# Fitting an antibody to a mixed polar and hydrophobic site

The site considered here posed two chemical demands at once. Its helical leucines offered nonpolar surface to be covered, while the neighbouring strand and C-terminal tail carried charged groups that are costly to remove from water without a partner. The target was a bacterial polymerase beta nucleotidyltransferase domain-containing protein, and the binder was an antibody Fv. All structures and binding effects were computed, and none was measured.

Target sequence: MQQSTIVHDLSTVSNRRRILDRELERCLNLLLEHGDPEKVILFGTLAHGTIHEWSDIDLVVVEETSLPFFRRLKRLRKLLRPRVAMDIVMYTPVEFERLCAERSFFQEEILAKGKTLYEREN

Starting design: VH: QVQLVQSGAEVKKPGSSVKVSCKASGGNFATLTISWVRQAPGQGLEYLGYIRPKVDITRYNQKFKGRVTITADKSTSTAYMELSSLRSEDTAVYYCAREESEYLGQPYPSYWGQGTMVTVSS VL: DVVMTQSPLSLPVTLGQPASISCRSSQSLLKPSGPERLYWFQQRPGQSPRRLIYKVSNRVSGVPDRFSGSGSGTDFTLKISRVEAEDVGVYYCMQSTHFPRTFGQGTKLEIK

Modelled complex:
């Protein structure tokens, strides 16, 4: 019977949760300090799913920028230097609104299931 | 944790100006949004505008545009609201507040200063 | 500007009884994404306002679960399931979906 594996898995998940929470806070503070985000949304398994030892961080950053799409990712990864597996993408407010209106992934996984980590007051 | 401490009460003559200070302690002042709200005696709350110190962006309620100036000094973690051409109708308690919708997926605490009474009388 | 209209403006309540405060906006507060930016504040006598409910229905940490918010679009409600003596004060709704932020007139809750 794999009872020791079950106990180990629960302990491993608890440790993974702490690591992810700490990394999330670190990244959000860097985004706020060095950027000007309007909104930051956590999506994927950390937002709504069961945490496991290999869980990633999935972020959408909504921020006005003149940078072309590919340079946004480079800037974000250089800024954050992620310590865990991370998918991060930046959209301008206009791009984000368009995607939310047009794409089922954005409607379902980001708007419906996502967790807003930061939103600037109007 | 975060505290907003305002300057003391003022008595002013019509036609003059008043400048109220709001010193923030705790948190990262540069990333805050500092809002200003007033409350005339026995009346409700009225929004004046905000400043985002990091990017030095202000936005004013159009009702007060031309008379209100909101500034910040990052080196002292202090925001200021100046109201010019004072009238008796400007007699009110003036509050500064830090408000954001969410931070790390949690309800963000609303921090309000203690208020500054400004009395405009001849 | 979006006009926020509260009712009632005066709300005498017997201790332990429920209370309900209505807030209506002159324009829809619906956003393209996310919940409406509709908030409820409490101002106790002699104090600064404090936020109770953010984004329609979410209680701020430390706010008792007897407080609840609901609504959508233009119609919103704050409920207190069992009023306690410490609940005395003025309650304001505020919207920030549209700039400038605007407040309702306030509802004075008192124990009768």
């Amino acid at each position: 019977m794999q009872q020791s594996t079950i106990v180990h898995d629960l302990s491993t998940v608890s440790n993974r949760r702490r690591i992810l929470d700490r990394e999330l806070e670190r990244c959000l503070n860097l985004l706020l300090e060095h950027g000007d985000p309007e909104k930051v949304i956590l999506f994927g398994t950390l937002a709504h799913g069961t945490i496991h030892e290999w869980s990633d961080i999935d972020l959408v950053v909504v921020e006005e920028t003149s940078l072309p799409f590919f340079r946004r990712l480079k800037r974000l990864r250089k800024l954050l230097r992620p310590r865990v597996a991370m998918d991060i993408v930046m959209y301008t407010p206009v791009e984000f609104e368009r995607l939310c209106a047009e794409r089922s992934f954005f409607q379902e996984e980001i708007l419906a299931k996502g967790k807003t980590l930061y939103e600037r007051e109007n | 944790q975060v505290q907003l401490v305002q300057s003391g009460a003022e008595v002013k003559k019509p036609g003059s100006s008043v400048k109220v200070s709001c010193k923030a302690s705790g948190g990262n002042f540069a990333t805050l949004t500092i809002s200003w709200v007033r409350q005339a005696p026995g009346q409700g709350l009225e929004y004046l505008g905000y400043i985002r110190p990091k990017v030095d962006i202000t936005r004013y309620n159009q009702k007060f545009k031309g008379r209100v100036t909101i500034t910040a000094d990052k080196s002292t973690s202090t925001a200021y609201m100046e109201l010019s051409s004072l009238r008796s109708e400007d007699t009110a308690v003036y509050y500064c507040a830090r408000e954001e919708s969410e931070y790390l997926g949690q309800p963000y605490p609303s921090y309000w200063g203690q208020g500054t009474m400004v009395t405009v009388s001849s | 500007d979006v006009v926020m209209t509260q009712s009632p403006l005066s709300l005498p309540v017997t201790l332990g009884q429920p209370a309900s405060i209505s807030c209506r906006s002159s324009q829809s507060l619906l956003k393209p994404s996310g919940p409406e930016r509709l908030y409820w504040f409490q101002q106790r006598p002699g104090q600064s306002p404090r936020r109770l409910i953010y984004k329609v229905s979410n209680r701020v940490s430390g706010v008792p679960d007897r407080f609840s918010g609901s609504g959508s679009g233009t119609d919103f409600t704050l409920k207190i399931s069992r009023v306690e003596a410490e609940d005395v004060g003025v309650y304001y709704c505020m919207q920030s979906t549209h700039f400038p932020r605007t407040f309702g007139q306030g509802t004075k809750l008192e124990i009768k």

Numbering runs sequentially along each chain rather than by an antibody scheme. Binder residues are labelled heavy or light, and unlabelled residues belong to the target. Each step was made on, and compared with, the best design so far, called the working design.

## 1. Light Ser96→Phe / light Phe99→Tyr

In CDR-L3, light Ser96 hydrogen-bonded to Glu121 and, through its backbone, to Asn122, which light Phe99 only grazed. The binder bearing these mutations was predicted to hold the target far less well than the working design. No reliable pose emerged, but a ring plausibly fitted poorly where a small hydroxyl had met a carboxylate.

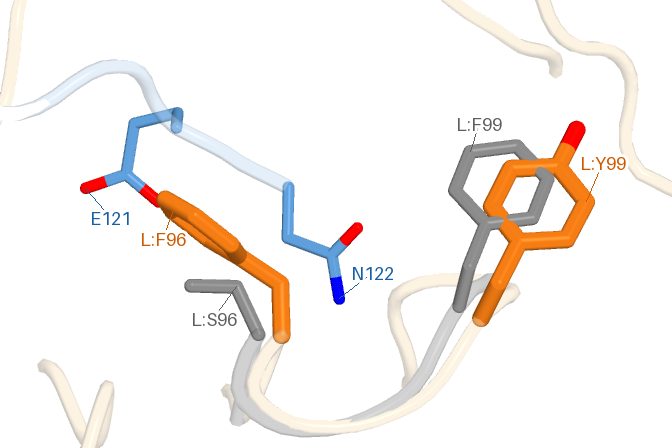
Light Ser96→Phe / light Phe99→Tyr is overlaid on the earlier pose, with old side chains gray, new ones orange, and target Glu121 and Asn122 blue. In every panel, a dashed line is a polar contact in that particular model; the text goes by what most predictions agree on, which may be fewer bonds.

## 2. Heavy Tyr50→Phe / heavy Gln106→Tyr

Heavy Tyr50 in CDR-H2 brushed Asn122, and heavy Gln106 in CDR-H3 had no persistent contact. The variant was predicted to bind worse. It could not be placed with confidence, and such sparse original contacts left the loss unexplained.

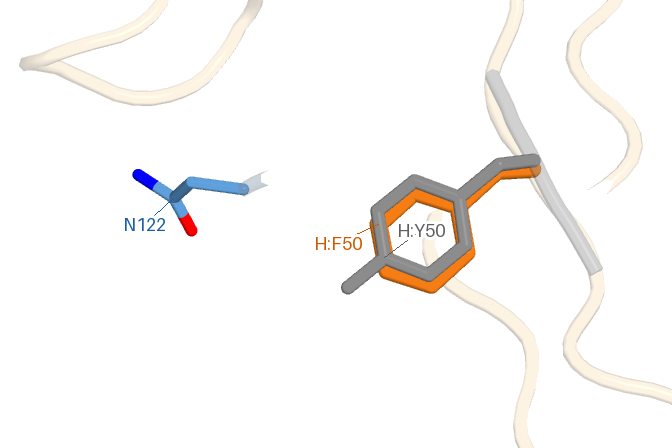
Heavy Tyr50→Phe is shown beside Asn122.

## 3. Heavy Lys54→Met / light His98→Asn

Heavy Lys54 in CDR-H2 hydrogen-bonded to the backbone of Leu32, Glu33 and Gly35, while light His98 in CDR-L3 scarcely reached Asn122. Carrying both mutations, the binder was expected to be far weaker, and its pose was uncertain. An ammonium group suits the free carbonyls at a helix end, and methionine presumably could not replace it.

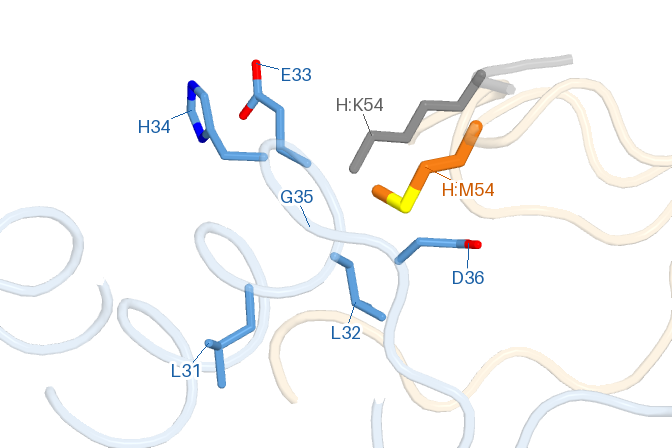
Heavy Lys54→Met is overlaid on the earlier pose beside Leu31 through Asp36.

## 4. Heavy Tyr103→Gly / light Ser96→Gly

Heavy Tyr103 in CDR-H3 covered Leu28 and Leu32 and hydrogen-bonded to Asn29, and light Ser96 engaged Glu121 and Asn122. With both glycines, modelled binding was far poorer, and no dependable pose was found. Lost packing, a lost hydroxyl and greater loop flexibility could each have contributed.

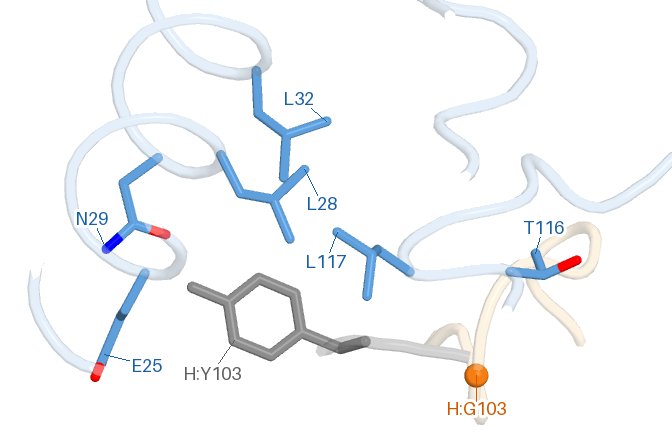
Heavy Tyr103→Gly is overlaid on the earlier pose near Leu28, Asn29 and Leu32.

## 5. Heavy Arg52→Tyr / heavy Lys54→His

In CDR-H2, heavy Arg52 formed a salt bridge with Asp36 and lay against Arg120, while heavy Lys54 capped the helix. This variant was computed to bind far worse. Its placement was unresolved, but removing two positive charges probably left Asp36 and the carbonyls poorly partnered.

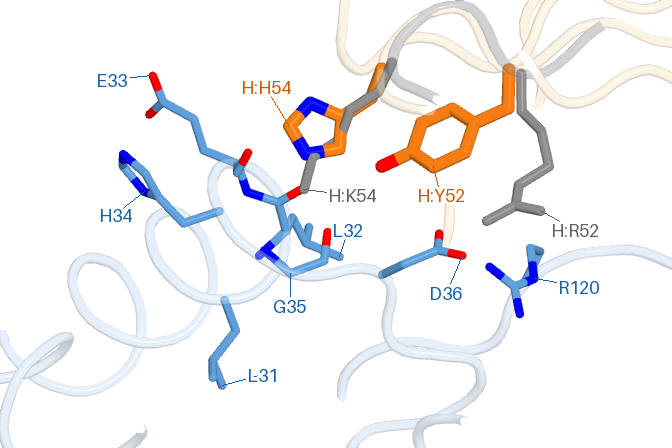
Heavy Arg52→Tyr / heavy Lys54→His is overlaid on the earlier pose near Leu31 through Asp36 and Arg120.

## 6. Heavy Glu102→Val / light Ser33→Asp

Heavy Glu102 in CDR-H3 rested on Thr116, close to the like charge of Glu119, and light Ser33 in CDR-L1 touched Leu111. Carrying this pair, the binder was predicted to be stronger and became the working design.

The valine kept the Thr116 contact and made a main-chain hydrogen bond with Glu119. The aspartate formed a salt bridge and a backbone hydrogen bond with Lys39 and met Phe96, Glu97 and Cys100. Better charge matching at either position may have outweighed the aspartate's nearness to Glu97 and a lost bond from heavy Ser101 to Glu121.

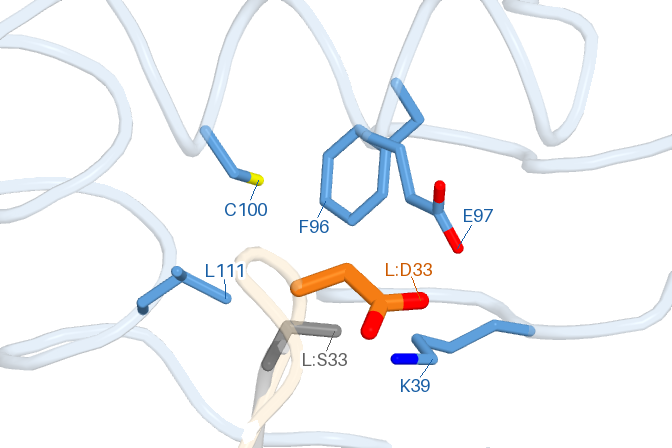
Light Ser33→Asp is shown with Lys39, Phe96, Glu97, Cys100 and Leu111.

## 7. Heavy Arg52→Gln / heavy Leu104→Trp

Heavy Arg52 paired with Asp36, while heavy Leu104 in CDR-H3 lay on Glu25 and Leu28 and shared a main-chain hydrogen bond with Leu117. The binder bearing both mutations was expected to attach less well. Glutamine hydrogen-bonded to Asp36 and Arg120, tryptophan traded Leu28 for Leu24, and heavy Lys54 lost its bond to Gly35. The missing salt bridge was a plausible cause, as was the larger ring.

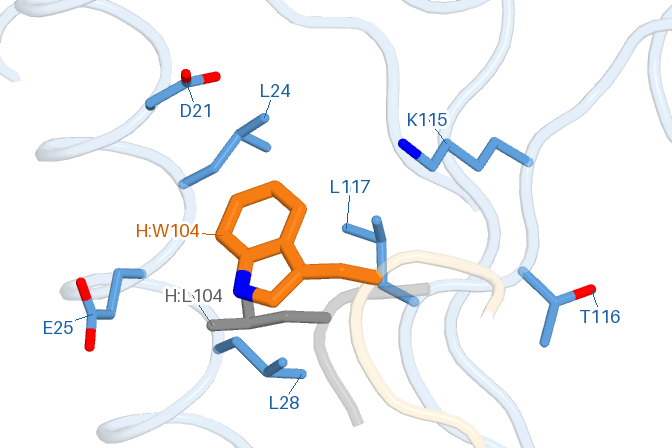
Heavy Leu104→Trp is shown with Leu24, Glu25, Leu28 and Leu117.

## 8. Light Pro32→Asp / light Arg37→Tyr

In CDR-L1, light Pro32 touched Glu97 and Ala101, and light Arg37 bridged Glu119 and Glu121 while bonding to the Arg120 backbone. The variant was predicted to bind worse. The aspartate kept only Ala101, and the tyrosine hydrogen-bonded to Glu119 but could form neither ion pair. Light Asp33 also lost its salt bridge, suggesting that the wider charge network had loosened.

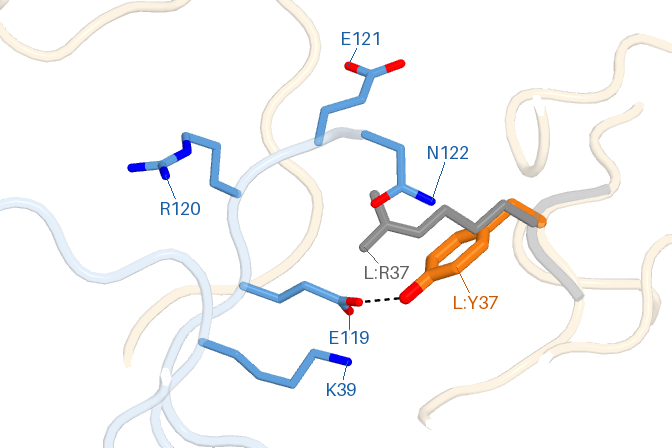
Light Arg37→Tyr is shown with Lys39 and Glu119 through Asn122.

## 9. Heavy Leu104→Val / light Thr97→Ser

Heavy Leu104 contacted Glu25, Leu28 and Leu117, and the backbone of light Thr97 in CDR-L3 bonded to Asn122. With these smaller residues, the binder was modelled as weaker. Valine merely skimmed Leu117, serine did the same to Asn122, and light Ser96 lost its bond to Glu121. The valine was perhaps too short to reach the helix.

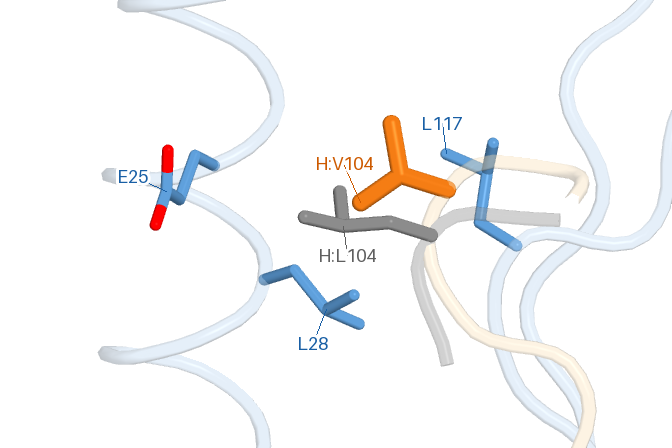
Heavy Leu104→Val is shown with Glu25, Leu28 and Leu117.

## 10. Heavy Val102→Trp / light Ser96→Tyr

Heavy Val102 sat against Thr116 and the Glu119 backbone, while light Ser96 held Glu121 and Asn122. The binder bearing both aromatics was predicted to grip far less well, and no trustworthy pose resulted. Crowding at either position was plausible. Every replacement of light Ser96 had accompanied a large loss, although never as a lone mutation.

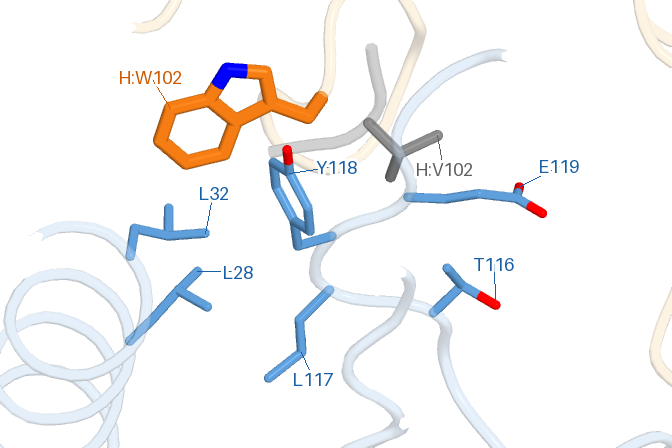
Heavy Val102→Trp is overlaid on the earlier pose near Leu28, Leu32 and Thr116 through Glu119.

## 11. Heavy Tyr103→Phe / light Tyr54→Val

Heavy Tyr103 contacted Leu28, Leu32 and Asn29, whereas light Tyr54 in the framework had no consistent partner. The variant was predicted to bind about equally and was not kept. Phenylalanine made only glancing contacts and heavy Leu104 lost its packing and backbone bond, while heavy Ser101 gained Tyr118. The contacts did not explain this tolerance, but the hydroxyl's bond to Asn29 appeared dispensable.

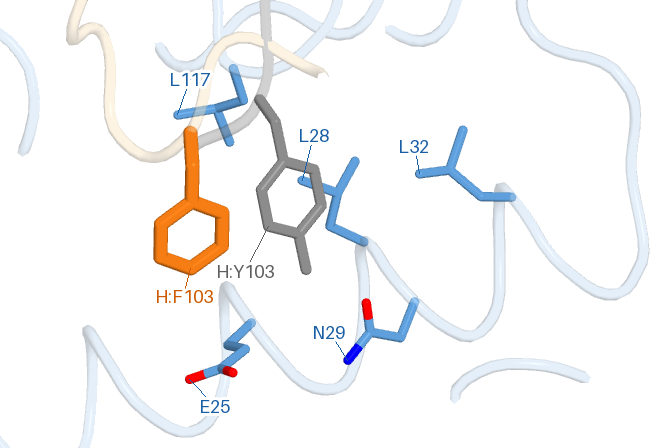
Heavy Tyr103→Phe is shown with Glu25, Leu28, Asn29, Leu32 and Leu117.

## 12. Heavy Ser101→Asn / light Arg37→Glu

Heavy Ser101 in CDR-H3 lightly touched Tyr118 and Glu119, and light Arg37 paired with Glu119 and Glu121. Carrying these mutations, the binder was expected to be weaker. The asparagine remained marginal, while the glutamate placed a negative charge beside Glu119. As in step 8, losing the arginine's salt bridges was the likely cost.

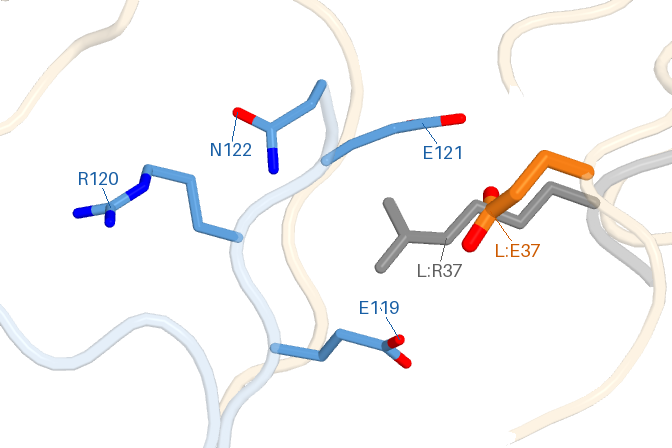
Light Arg37→Glu is shown with Glu119 through Asn122.

## 13. Heavy Pro53→Phe / light Lys31→Arg

Heavy Pro53 in CDR-H2 made no lasting contact, and light Lys31 in CDR-L1 then paired with Glu97. The binder bearing this pair was predicted to hold the target better, and both mutations were retained.

The arginine formed a salt bridge with Glu119 instead, despite nearby Lys39. The phenylalanine found no steady partner, but heavy Thr31 now lay against Leu32 and Tyr118. The gain could have reflected the new ion pair, an indirect adjustment of the heavy loops, or both.

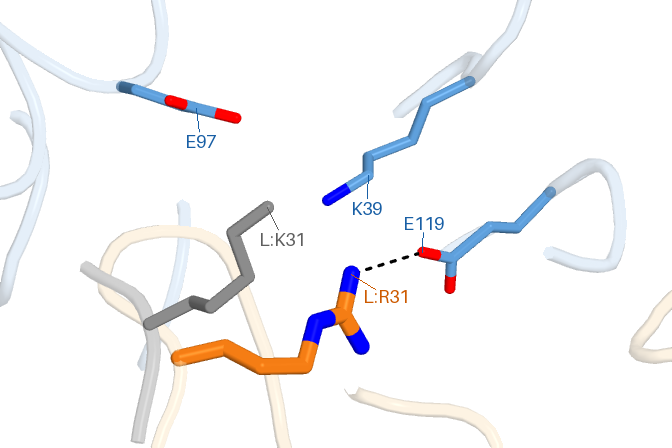
Light Lys31→Arg is shown with Lys39, Glu97 and Glu119.

## 14. Light Arg31→Asp / light Tyr39→His

In CDR-L1, light Arg31 paired with Glu119 and light Tyr39 hydrogen-bonded to Glu121. The variant was computed to bind worse. Aspartate faced Glu119 with a like charge and histidine hardly reached Glu121, so both target glutamates were probably less well accommodated.

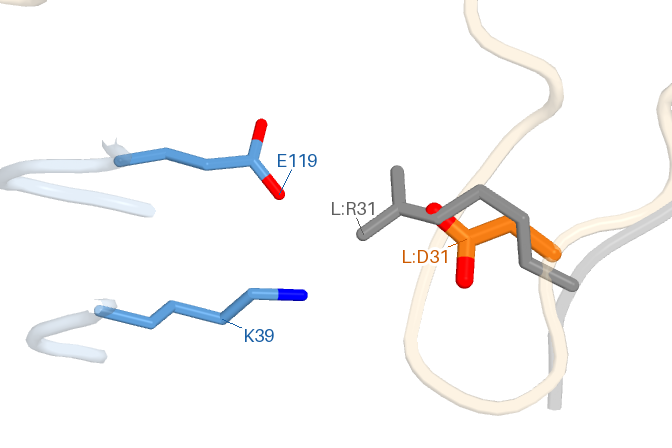
Light Arg31→Asp is shown with Lys39 and Glu119.

## 15. Heavy Lys54→Tyr / heavy Val102→Phe

Heavy Lys54 capped the helix, and heavy Val102 touched Thr116. With both rings in place, the binder was predicted to be weaker. Phenylalanine kept the Thr116 contact, but tyrosine only leaned on Glu33. New contacts nearby apparently failed to offset the lost capping bonds, consistent with steps 3 and 5.

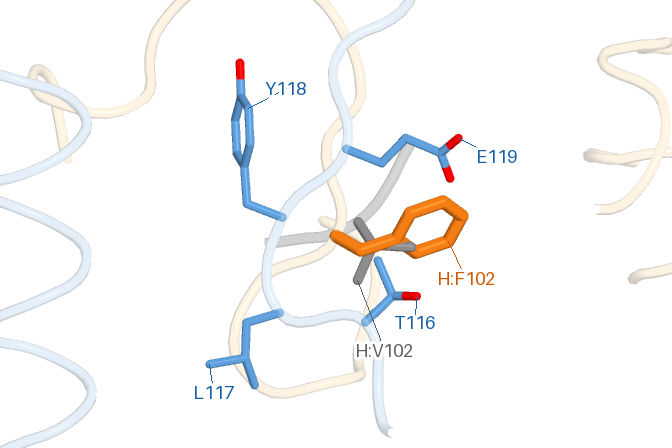
Heavy Val102→Phe is shown with Thr116 through Glu119.

## 16. Heavy Ser101→Glu / heavy Gly105→Tyr

In CDR-H3, heavy Ser101 grazed Glu119 and Glu121, and heavy Gly105 skirted Lys115 through Leu117. The binder bearing these larger residues was expected to attach better and became the working design.

Glutamate settled against Tyr118 and Glu119 and tyrosine against Lys115, although heavy Leu104 left Leu28. Fuller packing along the strand seemed a likelier explanation than charge, since the glutamate formed no salt bridge.

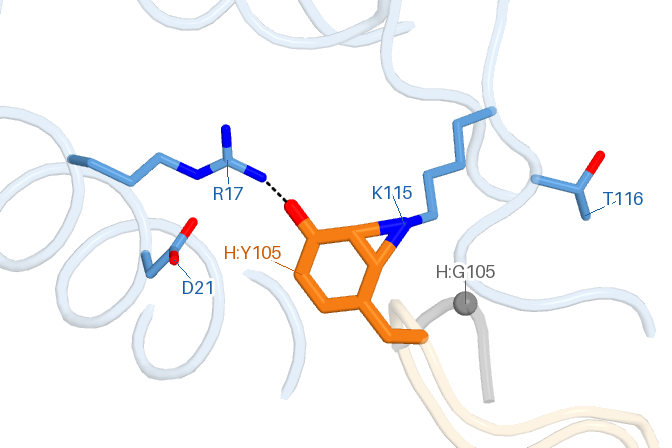
Heavy Gly105→Tyr is shown with Arg17, Asp21, Lys115 and Thr116.

## The final design and what the site favoured

The best design combined the mutations of steps 6, 13 and 16: heavy Pro53→Phe / Ser101→Glu / Glu102→Val / Gly105→Tyr and light Lys31→Arg / Ser33→Asp. It was predicted to bind far better than the starting design, with a confidently modelled interface.

Final design: VH: QVQLVQSGAEVKKPGSSVKVSCKASGGNFATLTISWVRQAPGQGLEYLGYIRFKVDITRYNQKFKGRVTITADKSTSTAYMELSSLRSEDTAVYYCAREEEVYLYQPYPSYWGQGTMVTVSS VL: DVVMTQSPLSLPVTLGQPASISCRSSQSLLRPDGPERLYWFQQRPGQSPRRLIYKVSNRVSGVPDRFSGSGSGTDFTLKISRVEAEDVGVYYCMQSTHFPRTFGQGTKLEIK

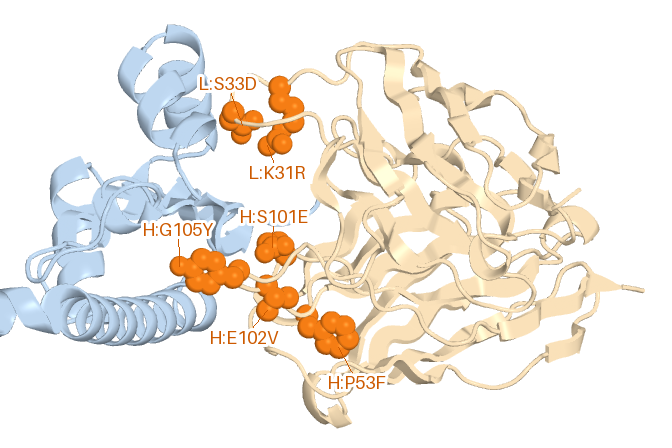
The final complex is shown with the target pale blue, the binder pale orange, and side chains that differ from the start as orange spheres.

Because mutations came in pairs, preferences at single positions remained inferences. The predictions favoured positive charges at light Arg31 and light Arg37 for the acidic Glu119 and Glu121, supported by hydroxyls at light Tyr39 and the small light Ser96. An acid suited light position 33, opposite Lys39. At the helix end, they favoured heavy Lys54 for the backbone carbonyls and heavy Arg52 for Asp36.

In CDR-H3, they favoured a compact, uncharged residue at heavy 102, an aromatic at heavy 103 and leucine at heavy 104, with side chains at heavy 101 and 105 long enough to lie along the strand. They disfavoured acids at light 31 or 37, rings at heavy 102, glycine or rings at light 96, and loss of the positive charges at heavy 52 and 54.